Client: The target is phosphoribosylpyrophosphate synthetase from Bacteria candidate phyla, possibly one domain of it: MSESGAIQHLADEGFTEHFAVRDDALRGLDGGQTFRPDEVVIRSFVRFEGVSDPDDMSIVYAIEGRGGIRGTLVDAFGVYSNPAIAHFVDAIPPPPPTIDPHVDVAGD

The starting antibody Fv, with each chain numbered sequentially, is: VH: EVQLVQSGAEVKKPGSSVKVSCKASGGTFSSNAYSWVRQAPGQGLEWMGVIQPVFDSTNYAQKFQGRVTITADESTSTAYMELSSLRSEDTAVYYCARGLRYLSPTALLYWGQGTLVTVSS VL: NFMLTQPHSVSESPGKTVTISCTRSSGSFGGLFVQWYQQRPGSAPTTVIYEANKRPSGVPDRFSGSIDSSSNSASLTISGLKTEDEADYYCQSLDTSTLSLVFGGGTKLTVL

Predicted starting complex, target first:
């Protein structure tokens, strides 16, 4: 599956916002909301290799912010990754148990 | 209930390959992440790689890159791990494990029973 | 790349509380990236803590997890120890630079 296909699949699962990292915050490009690292949870991620250069890798994060705003954040992966995104992701603290609505403790 | 049932124990010669199967039941197969983890006798757990079938995406531990191939067959709900160019150091119990939640590759919740692979001349 | 360091062994008496540490050598744990697994001899691992502090269904509430960011360590705490808790315990984190799962070396818990 391509990167764009994965973004569309995640959008079909409710991750419809498109996030960017600016000024050490996660910003929803469609809705305009911003989130500090302590206001988000990474639900999943997937990595892709570049079409013409396998070293041109990317990653798509599926992220849920406070208030249930779900979206995707895209970055280069490896050598060309964006340091601002890496800094934001590394700053995410452990979530309290009540902010993970996708966890199925008994199975799917 | 979610179950992961692995293929039986194997004895292999150095230089050969092994392919271990992991049949998943319960839940939606393609919408989960399946990791392979091995444990040499008396040793700790070692992650080998993961497949996310819905994305057709794999990621391998650097130590196994070039020797490991992880695949999935959605029609049979079965993940496979193939390890080539076997050495005696590859003697271990090989586990498959399903990710904790839908699409997440990070937390392993359900574990197969393990498959002993013995590499000896 | 980083290592997860656990004590080789810990022991405590039934009914008491034990804490097993897991120290990450570099980088932060990140909120979703600390799990704890229990492995009894001859058995496959089972998950006792995921996402730092959550329990799967069927895991007793005497198992708890926490992270201390100042020491860059995670802890598994088992209160009201029972003899059935005697097992190996592994912490696990994510290396975001490689998207690889990393396990600690394991801790043997003895209940005396």
């Amino acid at each position: 599956m391509s990167e764009s296909g994965a973004i569309q699949h995640l959008a079909d699962e409710g991750f419809t916002e498109h996030f960017a990292v600016r000024d050490d915050a996660l910003r929803g490009l469609d809705g305009g909301q911003t989130f500090r690292p302590d206001e988000v949870v990474i639900r999943s991620f997937v990595r892709f290799e570049g079409v013409s250069d396998p070293d041109d890798m990317s990653i798509v994060y599926a992220i849920e912010g406070r208030g249930g705003i779900r979206g995707t954040l895209v970055d280069a992966f490896g050598v060309y990754s964006n340091p601002a995104i890496a800094h934001f992701v590394d700053a995410i603290p452990p979530p309290p148990p009540t902010i993970d609505p996708h966890v199925d403790v008994a199975g799917d | 209930e979610v179950q992961l049932v692995q293929s039986g124990a194997e004895v292999k010669k150095p230089g050969s390959s092994v392919k271990v199967s992991c049949k998943a039941s319960g839940g939606t197969f393609s919408s989960n992440a399946y990791s392979w983890v091995r444990q040499a006798p008396g040793q700790g757990l070692e992650w080998m790689g993961v497949i996310q079938p819905v994305f057709d995406s794999t990621n391998y531990a650097q130590k196994f890159q070039g020797r490991v191939t992880i695949t999935a067959d959605e029609s049979t709900s079965t993940a496979y791990m193939e390890l080539s160019s076997l050495r005696s150091e590859d003697t271990a119990v090989y586990y498959c494990a399903r990710g904790l939640r839908y699409l997440s590759p990070t937390a392993l919740l359900y574990w197969g029973q393990g498959t002993l692979v013995t590499v000896s001349s | 790349n980083f290592m997860l360091t656990q004590p080789h062994s810990v022991s405590e008496s039934p009914g008491k509380t034990v804490t097993i540490s897991c120290t990450r050598s570099s980088g932060s744990f990140g909120g979703l990236f600390v799990q704890w697994y229990q492995q009894r001899p001859g058995s496959a691992p089972t998950t006792v803590i995921y996402e730092a502090n959550k329990r799967p269904s069927g895991v007793p509430d005497r198992f708890s997890g926490s992270i201390d960011s100042s020491s860059n360590s995670a802890s598994l705490t088992i209160s009201g120890l029972k003899t059935e808790d005697e097992a190996d315990y592994y912490c696990q984190s994510l290396d975001t630079s490689t998207l690889s799962l990393v396990f600690g070396g394991g801790t043997k818990l003895t209940v005396l």

Consultant: All structures and binding effects here come from computation rather than measurement.

Client: What does light T98→G/L99→F do?

Consultant: Light T98 grazes target F77, while light L99 rests against target F45, R47, I59 and F77. Predicted binding is essentially unchanged, so the start remains the parent sequence. Phenylalanine keeps those partners except I59, suggesting it can substitute on this largely hydrophobic patch.

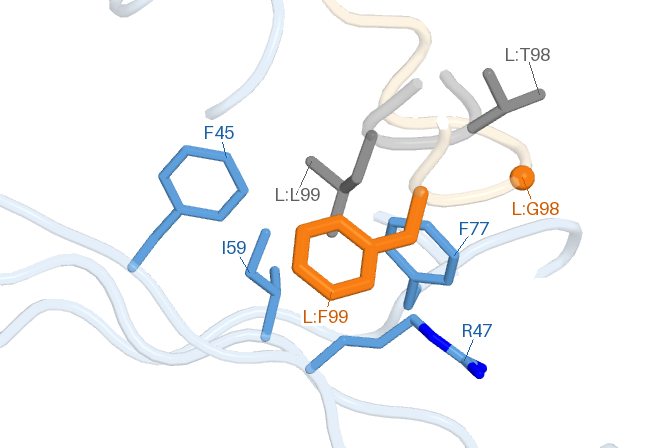
Light T98→G/L99→F beside target F45, R47, I59 and F77, with old side chains gray, new ones orange and target residues blue. Here and below, any dashes link polar atoms that lie close in one sampled model; the description keeps to bonds found in a majority of the models.

Client: And light G31→S/L99→I?

Consultant: Light G31 shares a backbone hydrogen bond with target I92, and light L99 covers that same patch. The modelled interaction gets much weaker. No reliable bound structure emerges, so neither swap can be singled out.

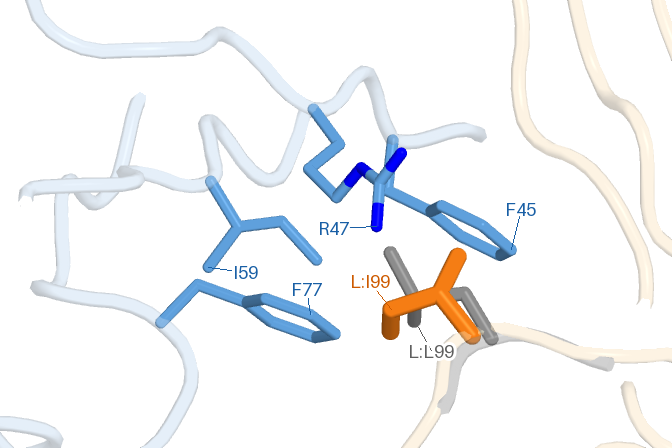
Light L99→I with target F45, R47, I59 and F77.

Client: What about heavy Y110→F/light G31→A?

Consultant: Heavy Y110 skims target D104, V105 and A106; light G31 bonds to target I92. Predicted binding holds about level, and the parent sequence stays. Phenylalanine makes no lasting contact, while alanine trades the bond for packing against target P93 and P94, perhaps an even exchange.

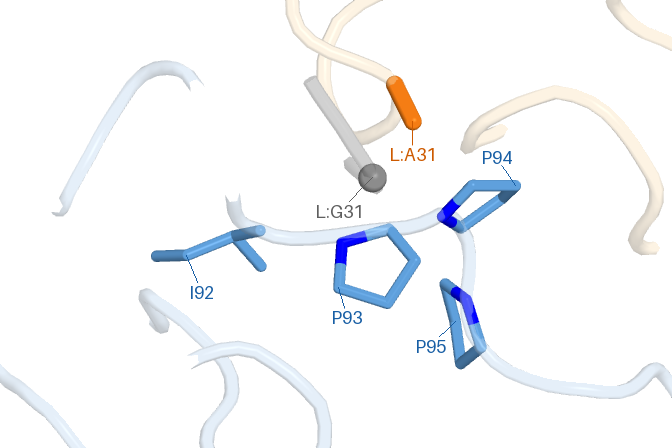
Light G31→A with target I92 through P95.

Client: How does light P56→M/L99→Y fare?

Consultant: Light P56 brushes target V105, and light L99 lies on the target's F45 patch. Predicted binding is sharply reduced, with no dependable pose. Since phenylalanine is tolerated at light 99, burying tyrosine's hydroxyl may be costly, though losing the proline could also matter.

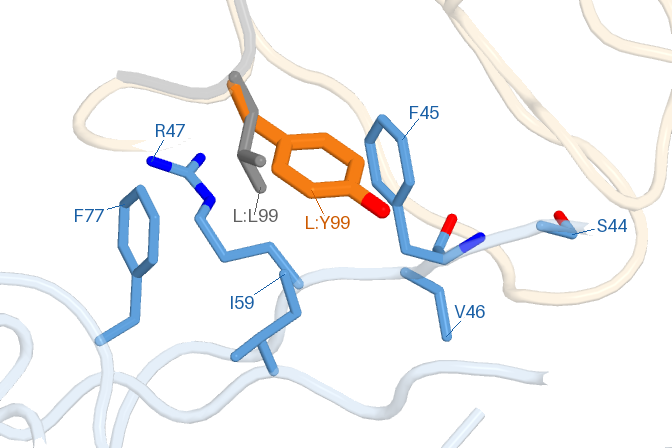
Light L99→Y overlaid on the parent pose, near target F45, R47, I59 and F77.

Client: What happens with heavy Y102→W?

Consultant: Heavy Y102, in CDR-H3, leans on target E13. The modelled interaction gets stronger, and this design becomes the parent sequence. Tryptophan retains that contact and reaches target F15, so its larger ring probably buries more nonpolar surface.

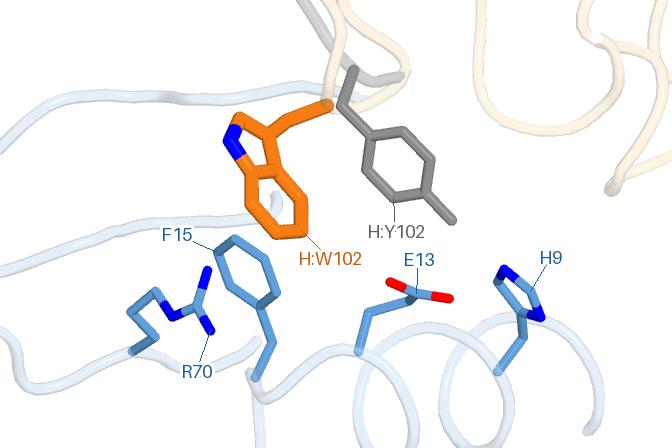
Heavy Y102→W with target H9, E13, F15 and R70.

Client: And heavy V54→I/light L32→P?

Consultant: Heavy V54 just reaches target M1 and H9, while light L32, in CDR-L1, sits against target I42 and F45. Predicted binding is reduced. Isoleucine settles against target H9, but proline only grazes target P95. Losing leucine's hydrophobic contacts is a plausible cause, even though light F33 picks up target I42.

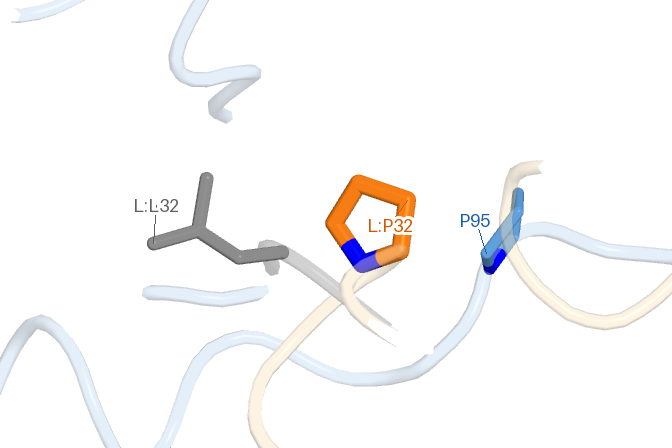
Light L32→P near target P95, with the old binder overlaid on the new pose.

Client: What follows from heavy L103→T/light R55→Y?

Consultant: The heavy L103 backbone bonds to target S44, and light R55 lies against target P101. The modelled interaction is far weaker, and the binder's placement is uncertain. Branching near threonine's backbone might disturb the loop, but the swaps cannot be separated.

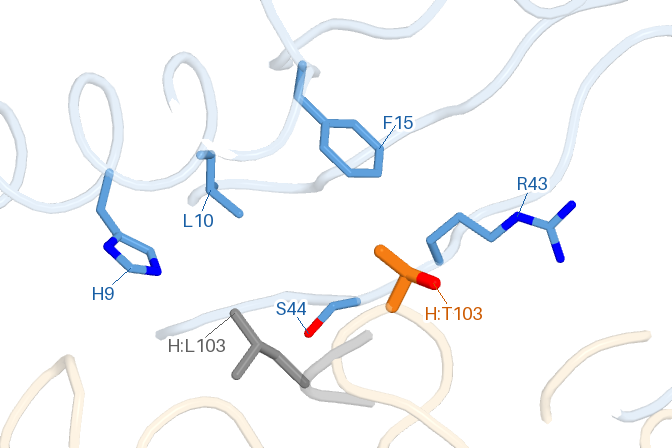
Heavy L103→T overlaid on the parent pose, near target L10, F15 and S44.

Client: How about heavy F29→I/F55→R?

Consultant: Heavy F29 has no persistent target contact, whereas heavy F55, in CDR-H2, nestles among target M1, A6, H9, L10 and V46 and bonds to the M1 backbone. Predicted binding drops steeply, leaving no trustworthy pose. Charged arginine probably suits that mostly nonpolar site poorly.

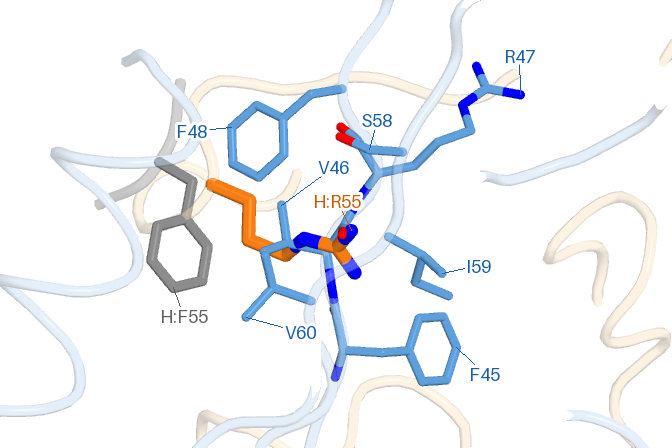
Heavy F55→R overlaid on the parent pose, with target F45, V46, R47 and F48.

Client: And heavy L109→A/light L32→Y?

Consultant: Heavy L109 brushes target V105; light L32 meets target I42 and F45. This pair greatly weakens the modelled interaction. Without a reliable structure, contacts cannot say whether either swap or their combination with this parent sequence is responsible.

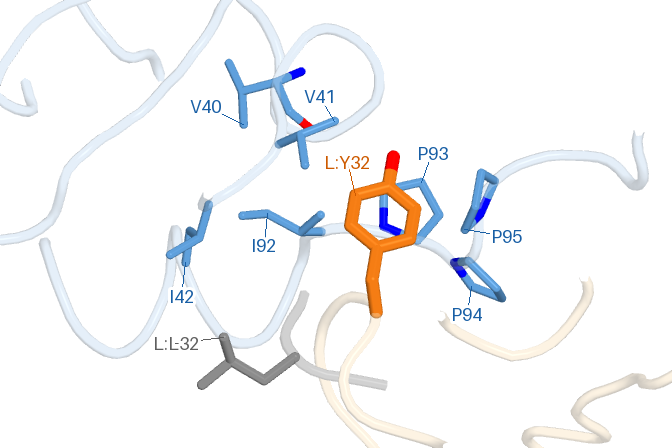
Light L32→Y overlaid on the parent pose, near target V41, I42 and P95.

Client: What does heavy R101→D/L103→F do?

Consultant: Heavy R101 only skims target D108, and heavy L103 has its backbone bond to target S44. Predicted binding is improved, and both swaps are carried forward. Aspartate touches target G107, while phenylalanine lies against L10 and E13 on a target helix. Heavy W102 gains target R43 and R70, and heavy S104 bonds to the target R43 backbone, although heavy F55 loses target L10. Broader aromatic packing and less positive charge near the target's arginines may both contribute.

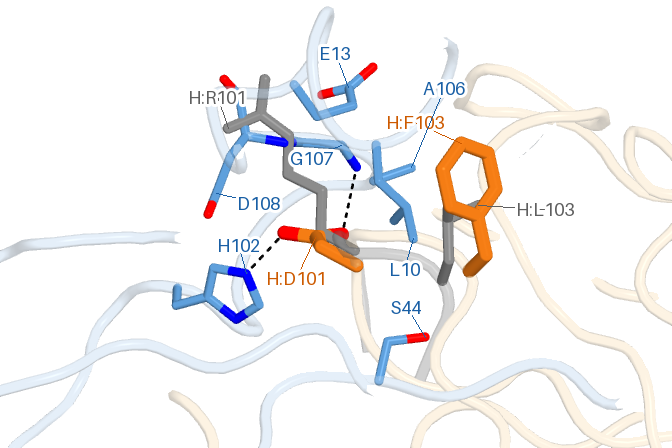
Heavy R101→D/L103→F with target L10, E13, S44, G107 and D108.

Client: What about heavy D101→R/light L32→A?

Consultant: Heavy D101 touches target G107, and light L32 now covers target V41, I42 and P95. The modelled interaction becomes much weaker, with no credible pose. Alanine may be too small for that hydrophobic surface, and arginine may restore repulsion near target R43.

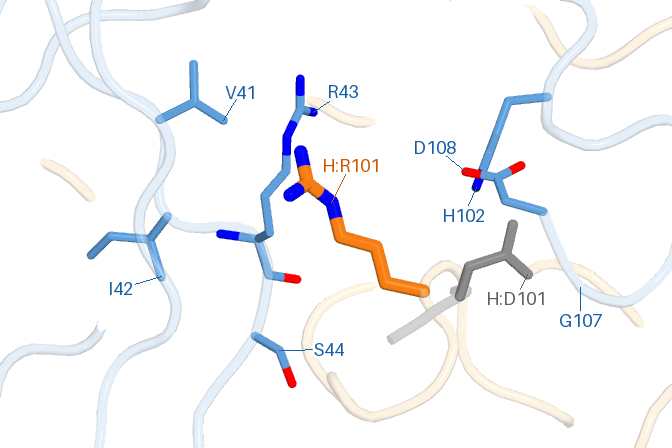
Heavy D101→R overlaid on the parent pose, near target R43, G107 and D108.

Client: And heavy L109→W/light T98→F?

Consultant: Heavy L109 now lacks a stable target partner, and light T98 grazes target F77. Predicted binding is reduced. Neither new ring finds a lasting contact. Heavy T58 loses its bond to target R47, and heavy W102 loses its bond to target S44 and packing on R70, suggesting the bulk shifts other loops.

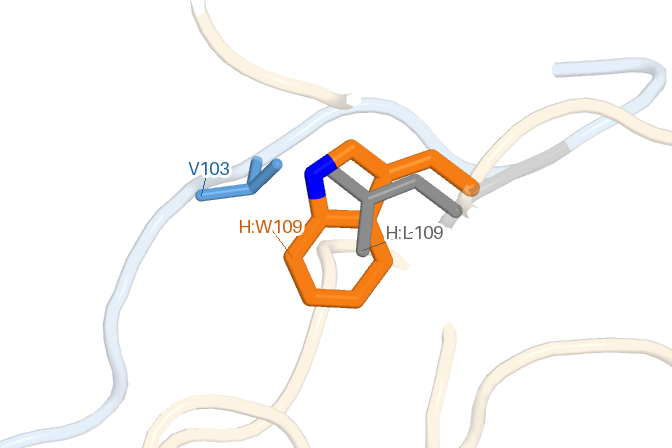
Heavy L109→W with target V103.

Client: How does heavy S104→H/L109→S turn out?

Consultant: Heavy S104 hydrogen-bonds to target R43 and S44, while heavy L109 has no regular contact. There is a large loss of predicted binding, and the pose is unresolved. Histidine may not fit where little serine tucks against the target strand.

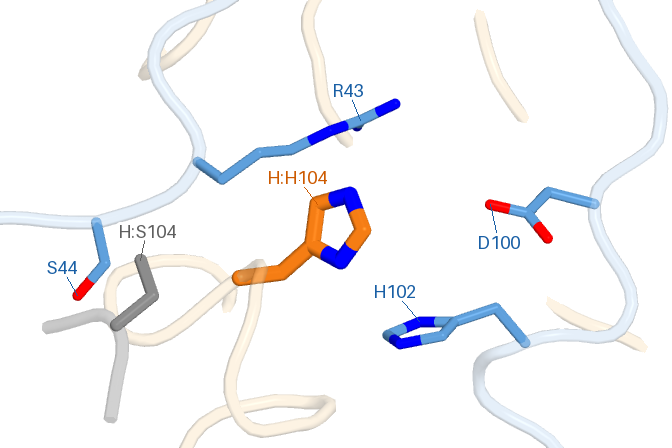
Heavy S104→H overlaid on the parent pose, near target R43, S44, D100 and H102.

Client: And heavy V54→T/S104→Y?

Consultant: Heavy V54 brushes target M1 and H9, and heavy S104 holds those same strand bonds. The modelled interaction gets weaker. Threonine meets target H9 and tyrosine meets target F45, but serine's bonds disappear and heavy F103 leaves target L10 and E13. The ring apparently displaces a well-seated loop.

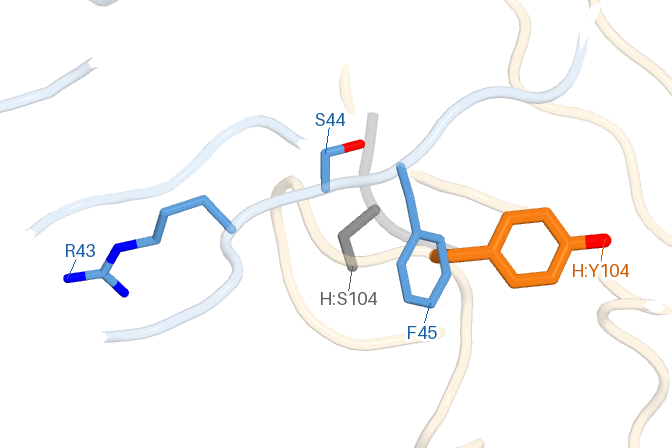
Heavy S104→Y with target R43, S44 and F45.

Client: What comes of light G31→Y/S97→V?

Consultant: Light G31 now skirts target I92 through P95, and light S97 skims target F77. Predicted binding is greatly reduced. Valine still only grazes F77, while tyrosine presses on that stretch and target V41. Meanwhile, heavy W102 loses target R43 and R70, and heavy F103 loses target L10. The light chain's gains seem to come at CDR-H3's expense.

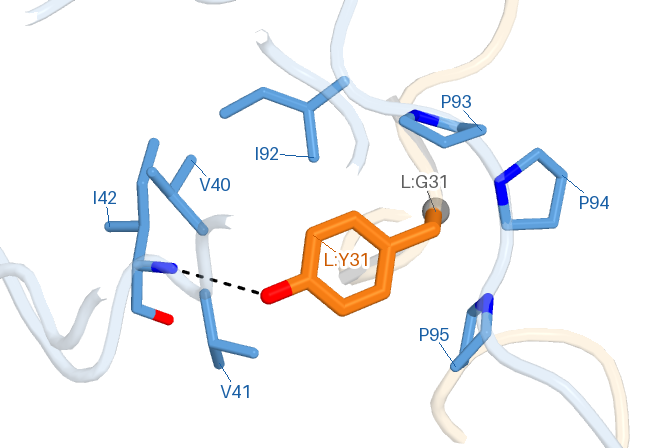
Light G31→Y with target V41 and I92 through P95.

Client: What about heavy D101→G/light L32→Y?

Consultant: Heavy D101 rests on target G107, and light L32 on target V41, I42 and P95. The modelled interaction strengthens, making this the parent sequence. Glycine has no steady contact, while tyrosine spans target I42, F45 and V89. Heavy R98 gains a salt bridge to target D108, and heavy S31 and F103 bond to target E13 and S44 respectively, though heavy F55 and T58 lose their backbone bonds. Given the same tyrosine's poor showing alongside heavy L109→A, its value probably depends on context, perhaps including a more flexible CDR-H3.

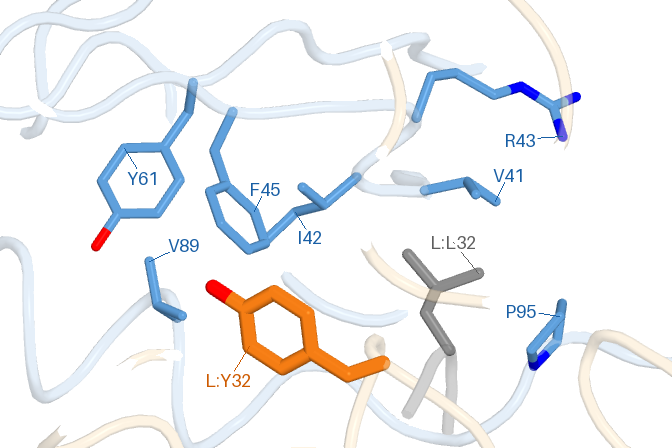
Light L32→Y with target V41, I42, F45, V89 and P95.

Client: And heavy N32→Y/T106→I?

Consultant: Heavy N32, in CDR-H1, has no consistent target contact, and heavy T106 sits on target F45. Predicted binding is improved, and both swaps are kept. Tyrosine lightly touches target V105 and A106, isoleucine stays on target F45, and heavy S31 loses its bond to target E13. Nonpolar isoleucine plausibly suits the F45 ring better than threonine, but no design isolates it.

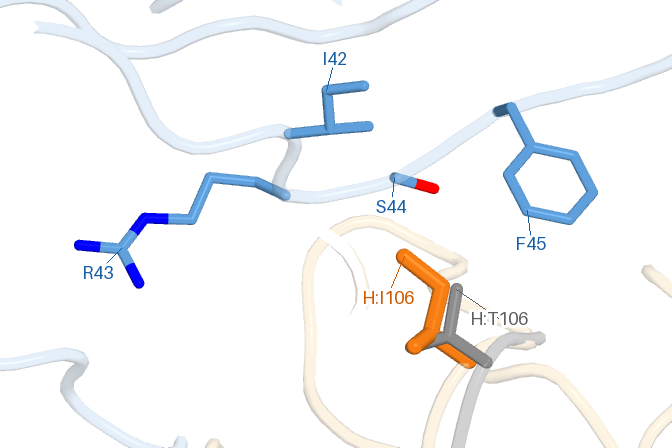
Heavy T106→I with target I42, R43, S44 and F45.

Client: Which design is best overall?

Consultant: That last one, whose predicted binding is far stronger than the start's. It carries heavy N32→Y/R101→G/Y102→W/L103→F/T106→I and light L32→Y: VH: EVQLVQSGAEVKKPGSSVKVSCKASGGTFSSYAYSWVRQAPGQGLEWMGVIQPVFDSTNYAQKFQGRVTITADESTSTAYMELSSLRSEDTAVYYCARGLGWFSPIALLYWGQGTLVTVSS VL: NFMLTQPHSVSESPGKTVTISCTRSSGSFGGYFVQWYQQRPGSAPTTVIYEANKRPSGVPDRFSGSIDSSSNSASLTISGLKTEDEADYYCQSLDTSTLSLVFGGGTKLTVL

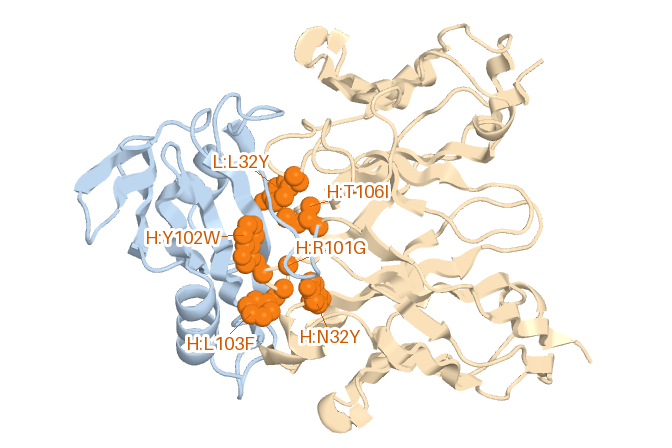
The final complex, with the target pale blue, the binder pale orange and side chains changed from the start as orange spheres.

Client: So what does this target want from a binder?

Consultant: The predictions favor hydrogen bonds to the target strand around R43 to F45, surrounded by hydrophobic packing. In CDR-H3, that means tryptophan at heavy 102, the only swap to help on its own, phenylalanine at heavy 103 against the target helix, small serine at heavy 104 for bonding, and nonpolar heavy 105 and 106 over target F45. Heavy Q52 bonds to the strand, with aromatic heavy F55 nearby. Light 32 appears to need a sizeable side chain against target I42, and light 99 leucine or phenylalanine.

They disfavor arginine at heavy 55 or 101, bulk at heavy 104 or light 31, and alanine or proline at light 32, though all these lessons come from paired swaps. Above all, they favor adding contacts only where CDR-H3 keeps its hold.